# A nanobody interface on a TusA family sulfurtransferase

The surface covered by this nanobody runs from a loop, along a helix and onto the neighbouring strands of its target, a TusA family sulfurtransferase from the Terrabacteria group. All structures and binding outcomes described here are computed predictions, not measurements.

Target sequence: MTGPSAPAAVLDNRSAPCAIGLIRAAERVRALAPGQELEVLSRDRFAPYEVPLWAERDGHALLAQERTGLWPRRYWRFRIRRG

Starting nanobody: QVQLQESGGGLVQAGGSLRLSCAASGNILSIRHMGWYRQAPGKERELVAGIDSDGDTVYADSVKGRFTISRDNAKNTVYLQMNSLKPEDTAVYYCAVVGRSRSSGGRWRMYWGQGTQVTVSS

Computed backbone of the complex, before any changes:
């Protein structure tokens, strides 16, 4: 059994509002090479709508989106491939 | 292929109402989030309202109290009821979903509709 590839970076935005989290994600993804993957963690209610929009607008690919963690501390996990 | 079909746009007087509909079809494995976005000329596309598979909703501050998003999970359809419309609501409104399909290899993707024009005259 093979596991998923590890991302090049993980950005933990679980304590940040979505707007600040997106600024951090844009800065972090710029430090990656094209094709490298960023994992973004968030609890913000807007993240499932704003992270995919941001990724597409800036030319990145949304590879995965899932809600994870244990109740009541669930969060969103996104996997973004830099374009 | 996942396809989104929007309807319900048009020209309306300020203070009026419109209802947008968007049906998702094609080789859909699952849809987690559905939303409405809008883009006015010269502006970036922005989130208007979103709804998840459990019915939880979010709204942009500029539309709270005036717009209501809803969905029919059996029909993979999302609606946007727009009341008390203002000229600044004039934009192309796009339906979008975050979902998985056979054509995406089971990966989560954002799929967009073609857009429908909403014009609010004073």
């Amino acid at each position: 059994m093979t596991g998923p590839s590890a991302p090049a970076a993980v950005l933990d935005n679980r304590s940040a509002p979505c707007a600040i989290g997106l600024i951090r994600a844009a800065e972090r993804v710029r430090a990656l090479a094209p094709g490298q993957e960023l994992e973004v963690l968030s609890r913000d209610r807007f993240a499932p709508y704003e992270v995919p929009l941001w990724a597409e607008r800036d030319g990145h690919a949304l590879l995965a989106q899932e809600r994870t963690g244990l109740w009541p501390r669930r969060y969103w996990r996104f996997r973004i491939r830099r374009g | 292929q996942v396809q989104l079909q929007e309807s319900g746009g048009g020209l309306v007087q300020a203070g009026g109402s419109l209802r947008l509909s968007c049906a998702a079809s094609g080789n859909i494995l699952s849809i987690r989030h559905m939303g409405w976005y809008r883009q006015a000329p010269g502006k970036e596309r922005e989130l208007v309202a979103g709804i998840d598979s459990d019915g939880d909703t979010v709204y942009a501050d500029s539309v709270k109290g005036r717009f209501t998003i809803s969905r029919d999970n059996a029909k993979n359809t999302v609606y946007l009821q727009m009341n008390s419309l203002k000229p600044e609501d004039t934009a192309v409104y796009y339906c979008a979903v975050v979902g998985r399909s056979r054509s995406s290899g089971g990966r989560w993707r954002m799929y967009w509709g073609q857009g429908t024009q909403v014009t609010v005259s004073s």

Residues are numbered sequentially along each chain, not by an antibody scheme. Substitutions are always in the binder, and each variant is built on and compared with the template, the best design so far.

## CDR1 and CDR2 at the target loop and helix

The variant combining Gly50 to Thr and Val58 to Glu is predicted to engage the target far less strongly than the template. In the template, Gly50 grazes target Tyr49, and Val58 rests against target Arg45, Phe46 and Tyr49. The variant has no reliable pose. Added bulk or a charge beside these aromatic rings could each be responsible.

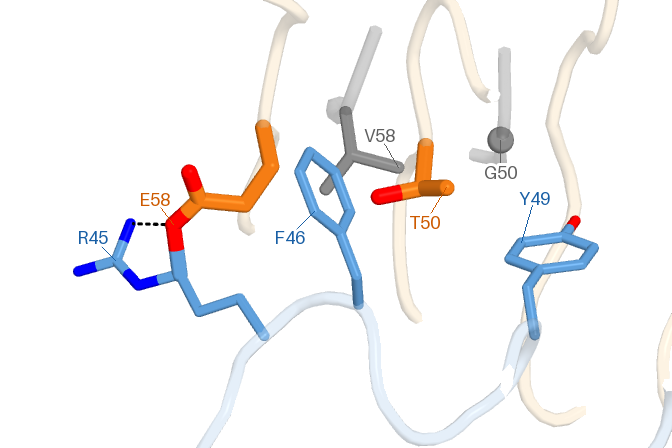
Val58 to Glu and Gly50 to Thr near target Arg45, Phe46 and Tyr49, with old side chains gray, new ones orange and target residues blue. These views use one predicted model apiece and draw its polar contacts as dashes; the text goes by what most predictions agree on, which may be fewer bonds.

Together, Arg32 to Tyr, Ile51 to Trp, Tyr59 to Val and Val98 to Ser reduce predicted binding. Tyr32 loses the arginine's hydrogen bond to the target Gln65 backbone and its packing on Trp76. Ser98 leaves target Pro52, plausibly costing nonpolar contact, and CDR3 also loses packing on target Leu63 and Ala64. Positions 51 and 59 keep their contacts.

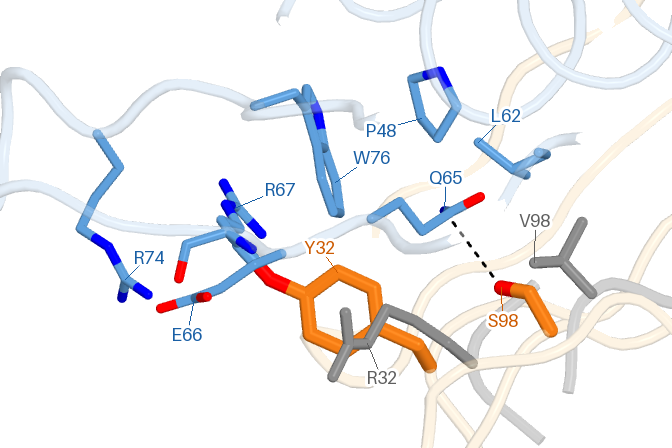
Arg32 to Tyr and Val98 to Ser, with target Pro48, Gln65 and Trp76.

With Thr57 to Leu and Tyr59 to Asn, predicted affinity stays about level with the template. Position 57 still hydrogen-bonds to target Arg45 through its backbone, which needs no threonine hydroxyl. Position 59 only brushes target Phe46 either way.

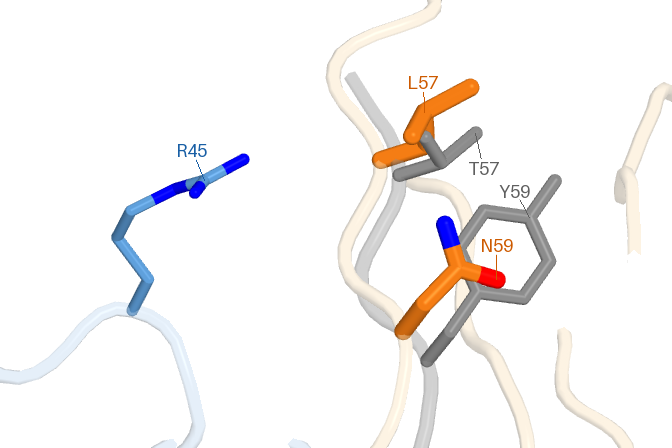
Thr57 to Leu and Tyr59 to Asn beside target Arg45.

Modelling places His33 to Phe with Met110 to Arg far below the template. His33 had packed against target Pro48, Tyr49 and Trp76 and hydrogen-bonded to Gln65, while Met110 lay on target Pro52. No dependable pose emerges. Phenylalanine cannot make that hydrogen bond, and arginine brings charge to a nonpolar patch, so either may contribute.

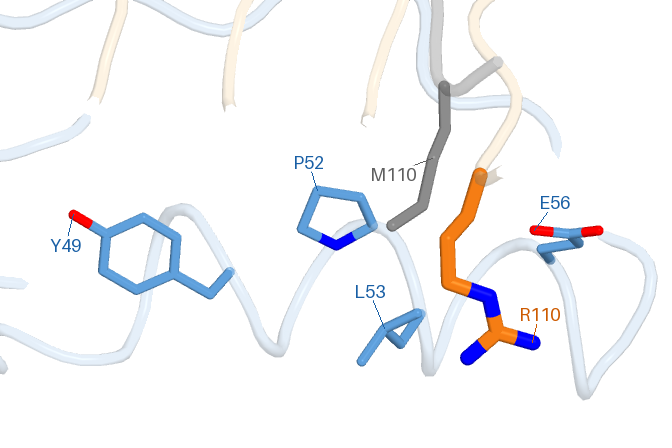
Met110 to Arg near target Tyr49, Pro52, Leu53 and Glu56.

In the variant with Arg32 to Glu, Met34 to Asp, Ile51 to Phe and Arg107 to His, modelled binding is about as strong as in the template. Glu32 only skims target Gln65 and Trp76, suggesting that the arginine's contacts are dispensable. Positions 34 and 51 meet target Tyr49 as before. His107 gives up packing on target Leu63 but removes a positive charge near target Arg81, and these effects may cancel.

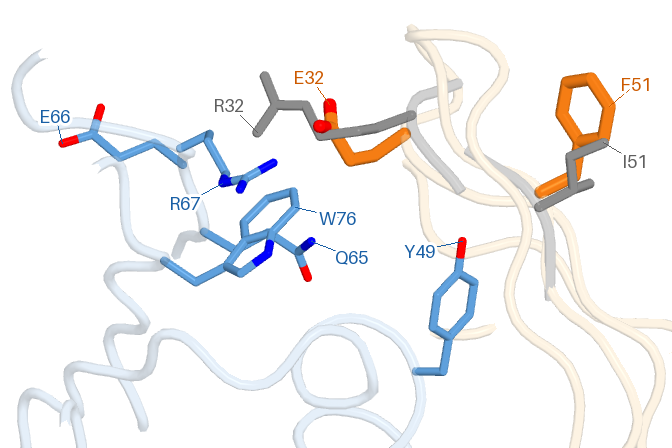
Arg32 to Glu and Ile51 to Phe, with target Tyr49, Gln65 and Trp76.

## The target strands and the adjoining helix

The variant carrying Gly50 to Val, Ile51 to Phe, Arg107 to Phe and Trp108 to Gln is predicted to bind far less strongly than the template, and its placement is uncertain. It removes the indole that lay on target Ala64 and Gln65 and hydrogen-bonded to the Gln65 backbone. It also adds bulk beside target Tyr49, so the cause remains open.

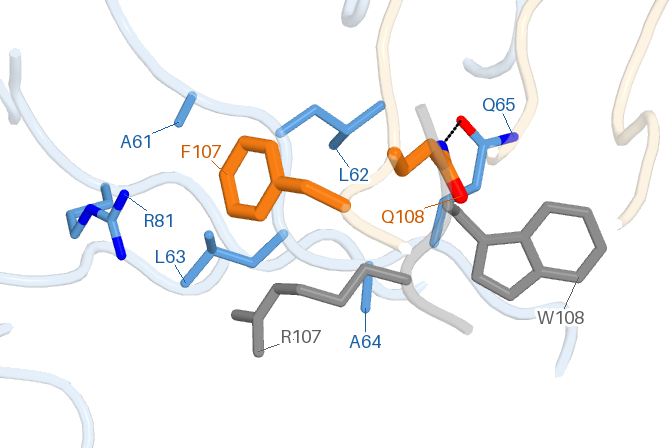
Trp108 to Gln and Arg107 to Phe along target Leu62 to Gln65, with Arg81.

Arg32 to Gly with Gly50 to Ser sharply reduces predicted binding and yields no trustworthy pose. Since the Arg32 contacts were largely lost earlier without penalty, crowding of target Tyr49 by Ser50 is the likelier cause, although Gly32 could also loosen CDR1.

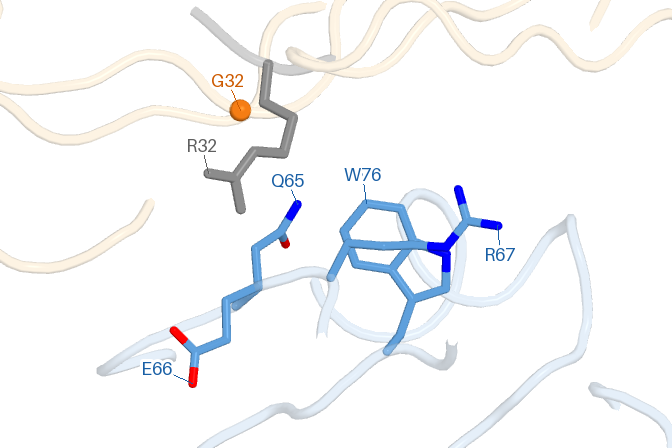
Arg32 to Gly near target Gln65, Glu66, Arg67 and Trp76.

With Arg107 to Ile and Trp108 to Phe, predicted affinity rises above the template. Ile107 keeps the packing on target Leu63 without a like charge near Arg81. Phe108 covers target Leu62, Ala64 and Gln65, and its backbone hydrogen-bonds to that of Leu62. Less repulsion and closer pairing with the strand probably outweigh the hydrogen bonds that binder positions 32 and 108 no longer make to target Gln65. This variant becomes the template.

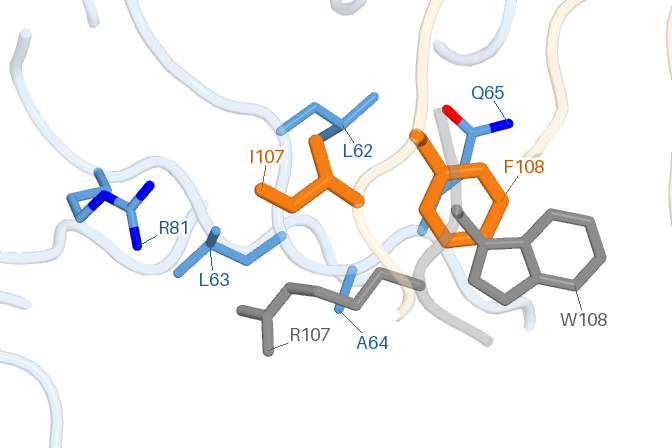
Trp108 to Phe and Arg107 to Ile, with target Leu62, Leu63, Ala64, Gln65 and Arg81.

Modelling puts Gly50 to Leu, Asp52 to Ile, Asp56 to Val and Val98 to Leu, taken together, far below the template. New packing appears: Leu50 meets target Pro48 and Tyr49, Ile52 meets Pro48 and Trp76, and Leu98 reaches Leu62. However, binder positions 37 and 52 lose their hydrogen bonds to target Tyr49, and binder His33 leaves Tyr49 and Trp76. The added bulk appears to disturb the fit around the target tyrosine.

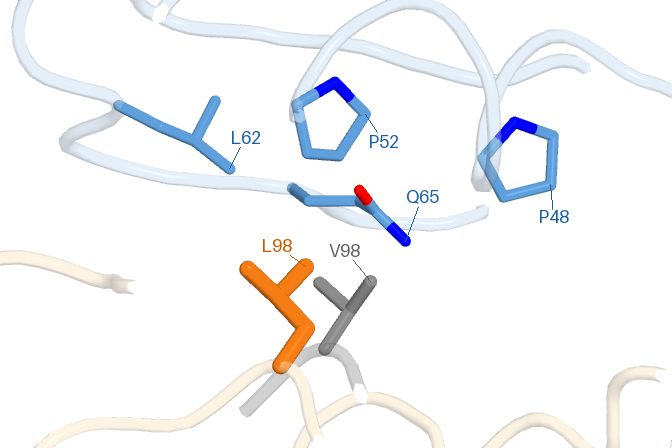
Val98 to Leu among target Pro48, Pro52, Leu62 and Gln65.

## The edge of CDR2 along the target loop

In the variant with Asp56 to Asn and Val58 to Phe, predicted binding is far weaker than in the template, with no well-defined pose. Asp56 had only grazed target Tyr49. A phenyl ring may be too large for the valine's place against target Arg45, Phe46 and Tyr49.

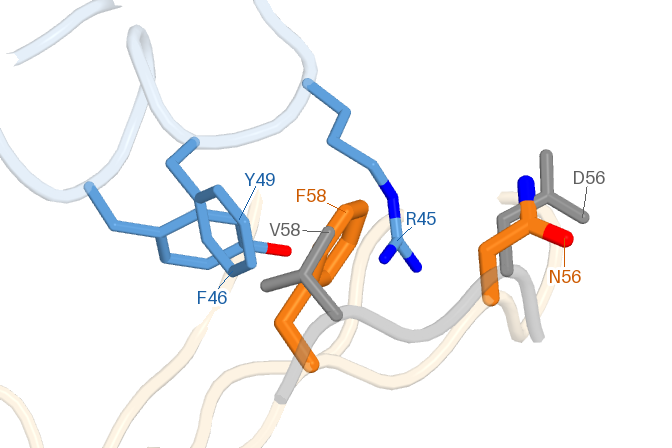
Val58 to Phe and Asp56 to Asn near target Arg45, Phe46 and Tyr49.

The Gly50 to Trp, Val58 to Met variant is expected to engage the target far less strongly than the template. It cannot be placed reliably. Both residues that adjoined target Tyr49 grow, which suggests crowding even though the new side chains are hydrophobic.

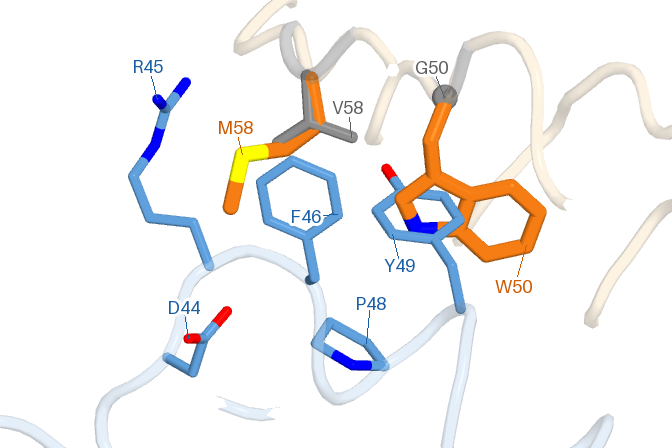
Val58 to Met and Gly50 to Trp, laid onto the template's pose, with target Arg45, Phe46, Pro48 and Tyr49.

Asp56 to Thr with Thr57 to Ile reduces predicted binding. Thr56 still skims target Tyr49, but Ile57 loses the backbone hydrogen bond to target Arg45, and binder Phe108 comes off target Gln65. Leucine had kept the Arg45 bond, so a subtle backbone shift is more plausible than a need for polarity.

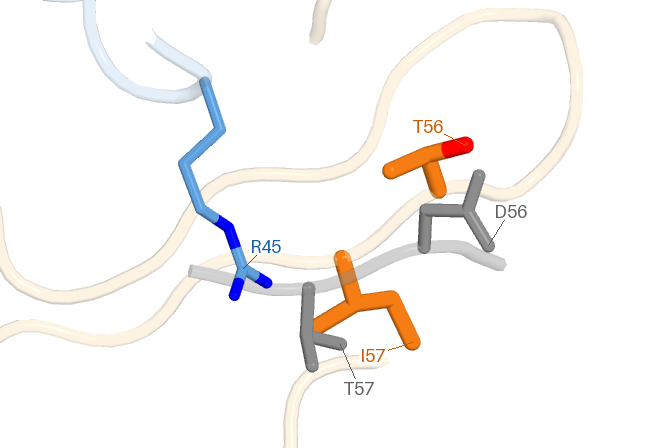
Asp56 to Thr and Thr57 to Ile beside target Arg45.

With Thr57 to Ala and Val98 to Asn, predicted affinity falls below the template. Asn98 stays on target Pro52 and hydrogen-bonds to Gln65, whose backbone binder Arg32 also reaches again. These gains apparently fail to offset the loss of the position 57 hydrogen bond to target Arg45 and of binder Met110's packing on target Leu53.

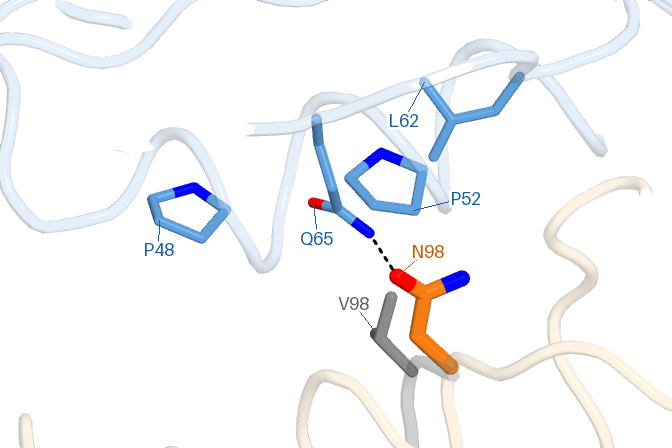
Val98 to Asn among target Pro48, Pro52, Leu62 and Gln65.

Modelling places Thr57 to Ile with Val58 to Ser far below the template. Ile57 again loses its hold on target Arg45, while Ser58 keeps only Phe46 of the valine's target partners. The drop exceeds that of the earlier Ile57 variant, suggesting that serine is too small or polar here.

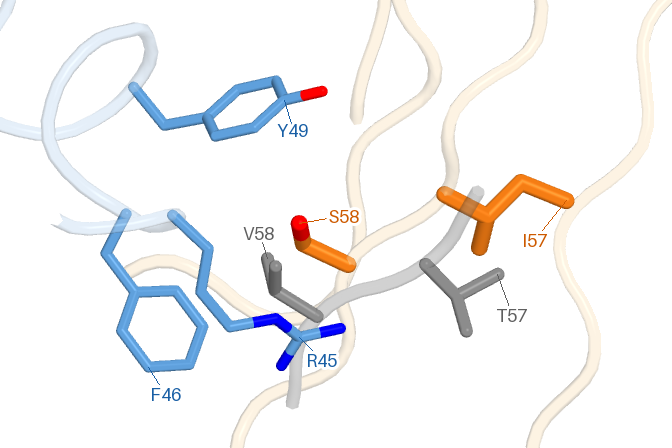
Val58 to Ser and Thr57 to Ile near target Arg45, Phe46 and Tyr49.

## The target prolines and their surroundings

In the variant with His33 to Leu and Phe108 to Trp, modelled binding is far weaker than in the template. Leu33 retains the histidine's packing on target Pro48, Tyr49 and Trp76. Trp108, however, touches only target Gln65, losing Ala64 and both the packing and the backbone pairing with Leu62. CDR3 seems to slip from the strand, though either substitution could cause this.

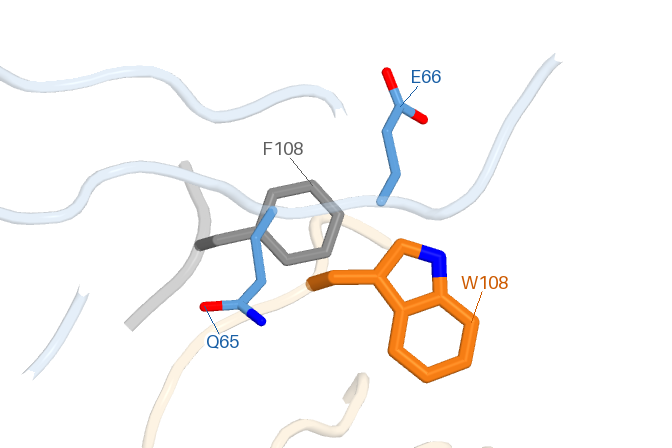
Phe108 to Trp near target Gln65 and Glu66, with the template laid onto the variant's pose.

Tyr59 to Val with Val98 to Ile improves predicted binding. The contacts do not show why: position 59 still brushes target Phe46, and position 98 still rests on target Pro52. The extra carbon of isoleucine may fill the space over the proline more fully. Both substitutions are carried forward.

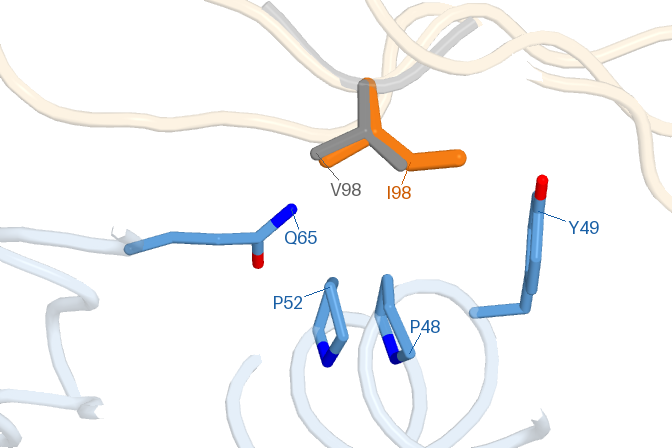
Val98 to Ile among target Pro48, Tyr49, Pro52 and Gln65.

With Asp52 to Thr and Gly106 to His, predicted affinity drops below the template. Thr52 loses the backbone hydrogen bond to target Tyr49, perhaps because aspartate helps to shape CDR2. Position 106 remains marginal at target Leu63. Binder Phe108 leaves target Gln65, while binder Arg32 regains its bond there.

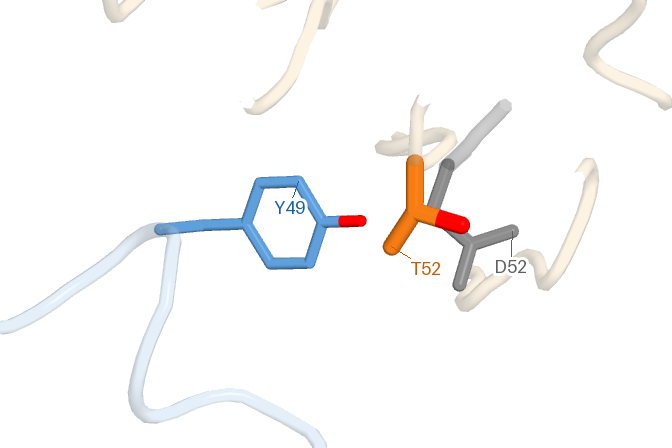
Asp52 to Thr beside target Tyr49.

Modelling ranks Val58 to Gly with Val59 to Trp far below the template and finds no convincing pose. Glycine removes the side chain that met target Arg45, Phe46 and Tyr49. This is the likelier cause, as position 59 has had little target contact and has tolerated several residues.

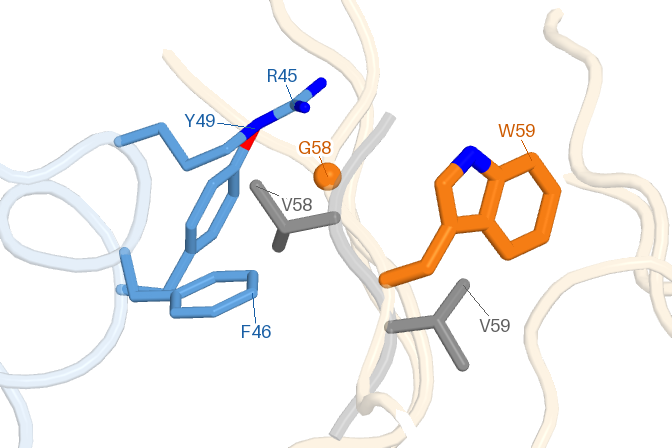
Val58 to Gly and Val59 to Trp near target Arg45, Phe46 and Tyr49.

In the variant with Ile31 to Asp, His33 to Tyr, Phe108 to Trp and Met110 to Ile, predicted binding is stronger than in the template. Tyr33 keeps target Pro48 and Tyr49 and hydrogen-bonds to Trp76 instead of Gln65. Trp108 now preserves the pairing with target Leu62 and the packing along the strand, so its fit seems to depend on the surrounding residues. Ile110 stays on target Pro52 and Leu53, binder Ile98 gains target Tyr49, and Asp31 makes no lasting contact. No single substitution can be credited, and all are retained.

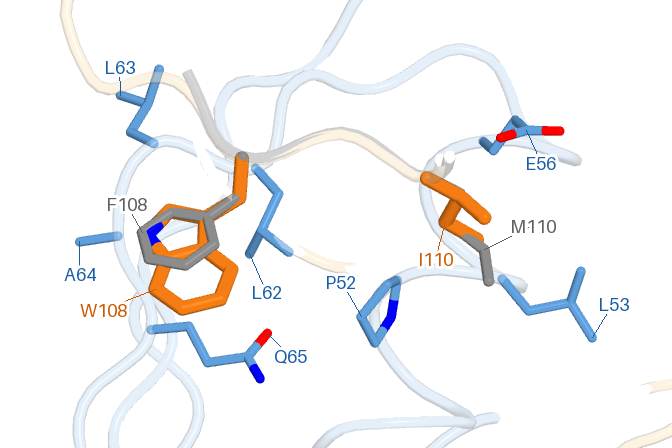
Phe108 to Trp and Met110 to Ile, with target Pro52, Leu53, Glu56 and Leu62 to Gln65.

## The interface as a whole

This last variant is the best design overall, with a confidently modelled interface and predicted binding far above that of the starting nanobody. It differs from the start by Asp31, Tyr33, Val59, Ile98, Ile107 and Ile110.

Final nanobody: QVQLQESGGGLVQAGGSLRLSCAASGNILSDRYMGWYRQAPGKERELVAGIDSDGDTVVADSVKGRFTISRDNAKNTVYLQMNSLKPEDTAVYYCAVIGRSRSSGGIWRIYWGQGTQVTVSS

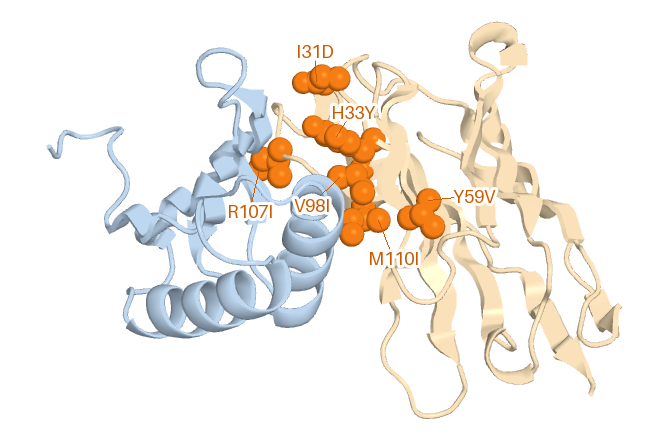
The final complex, with the target pale blue, the binder pale orange and side chains that differ from the start as orange spheres.

The predictions favor a close fit around target Tyr49, with binder Gly50 leaving room, Val58 supplying a compact nonpolar side chain, and the backbones of positions 51 and 52 hydrogen-bonding to it. Every variant altering position 50 or 58 is predicted to bind far more weakly, although none changes either alone. Binder Asp52 and Thr57 accompany intact backbone bonds to target Tyr49 and Arg45, and Tyr33 offers both a ring for target Pro48 and a polar group for Trp76.

In CDR3, the predictions favor isoleucine at 98 and 110 over the target helix around Pro52, an uncharged aliphatic residue at 107 on target Leu63, and an aromatic residue at 108 whose backbone pairs with target Leu62. The binder framework, never varied, adds Tyr37 and Leu47 at target Tyr49, Glu44 at target Arg57 and Trp112 at target Glu56.

The features to avoid are any side chain at binder position 50, a change of size or polarity at 58, polar or charged residues over target Pro52, positive charge near target Arg81, and extra packing gained at the expense of backbone hydrogen bonds.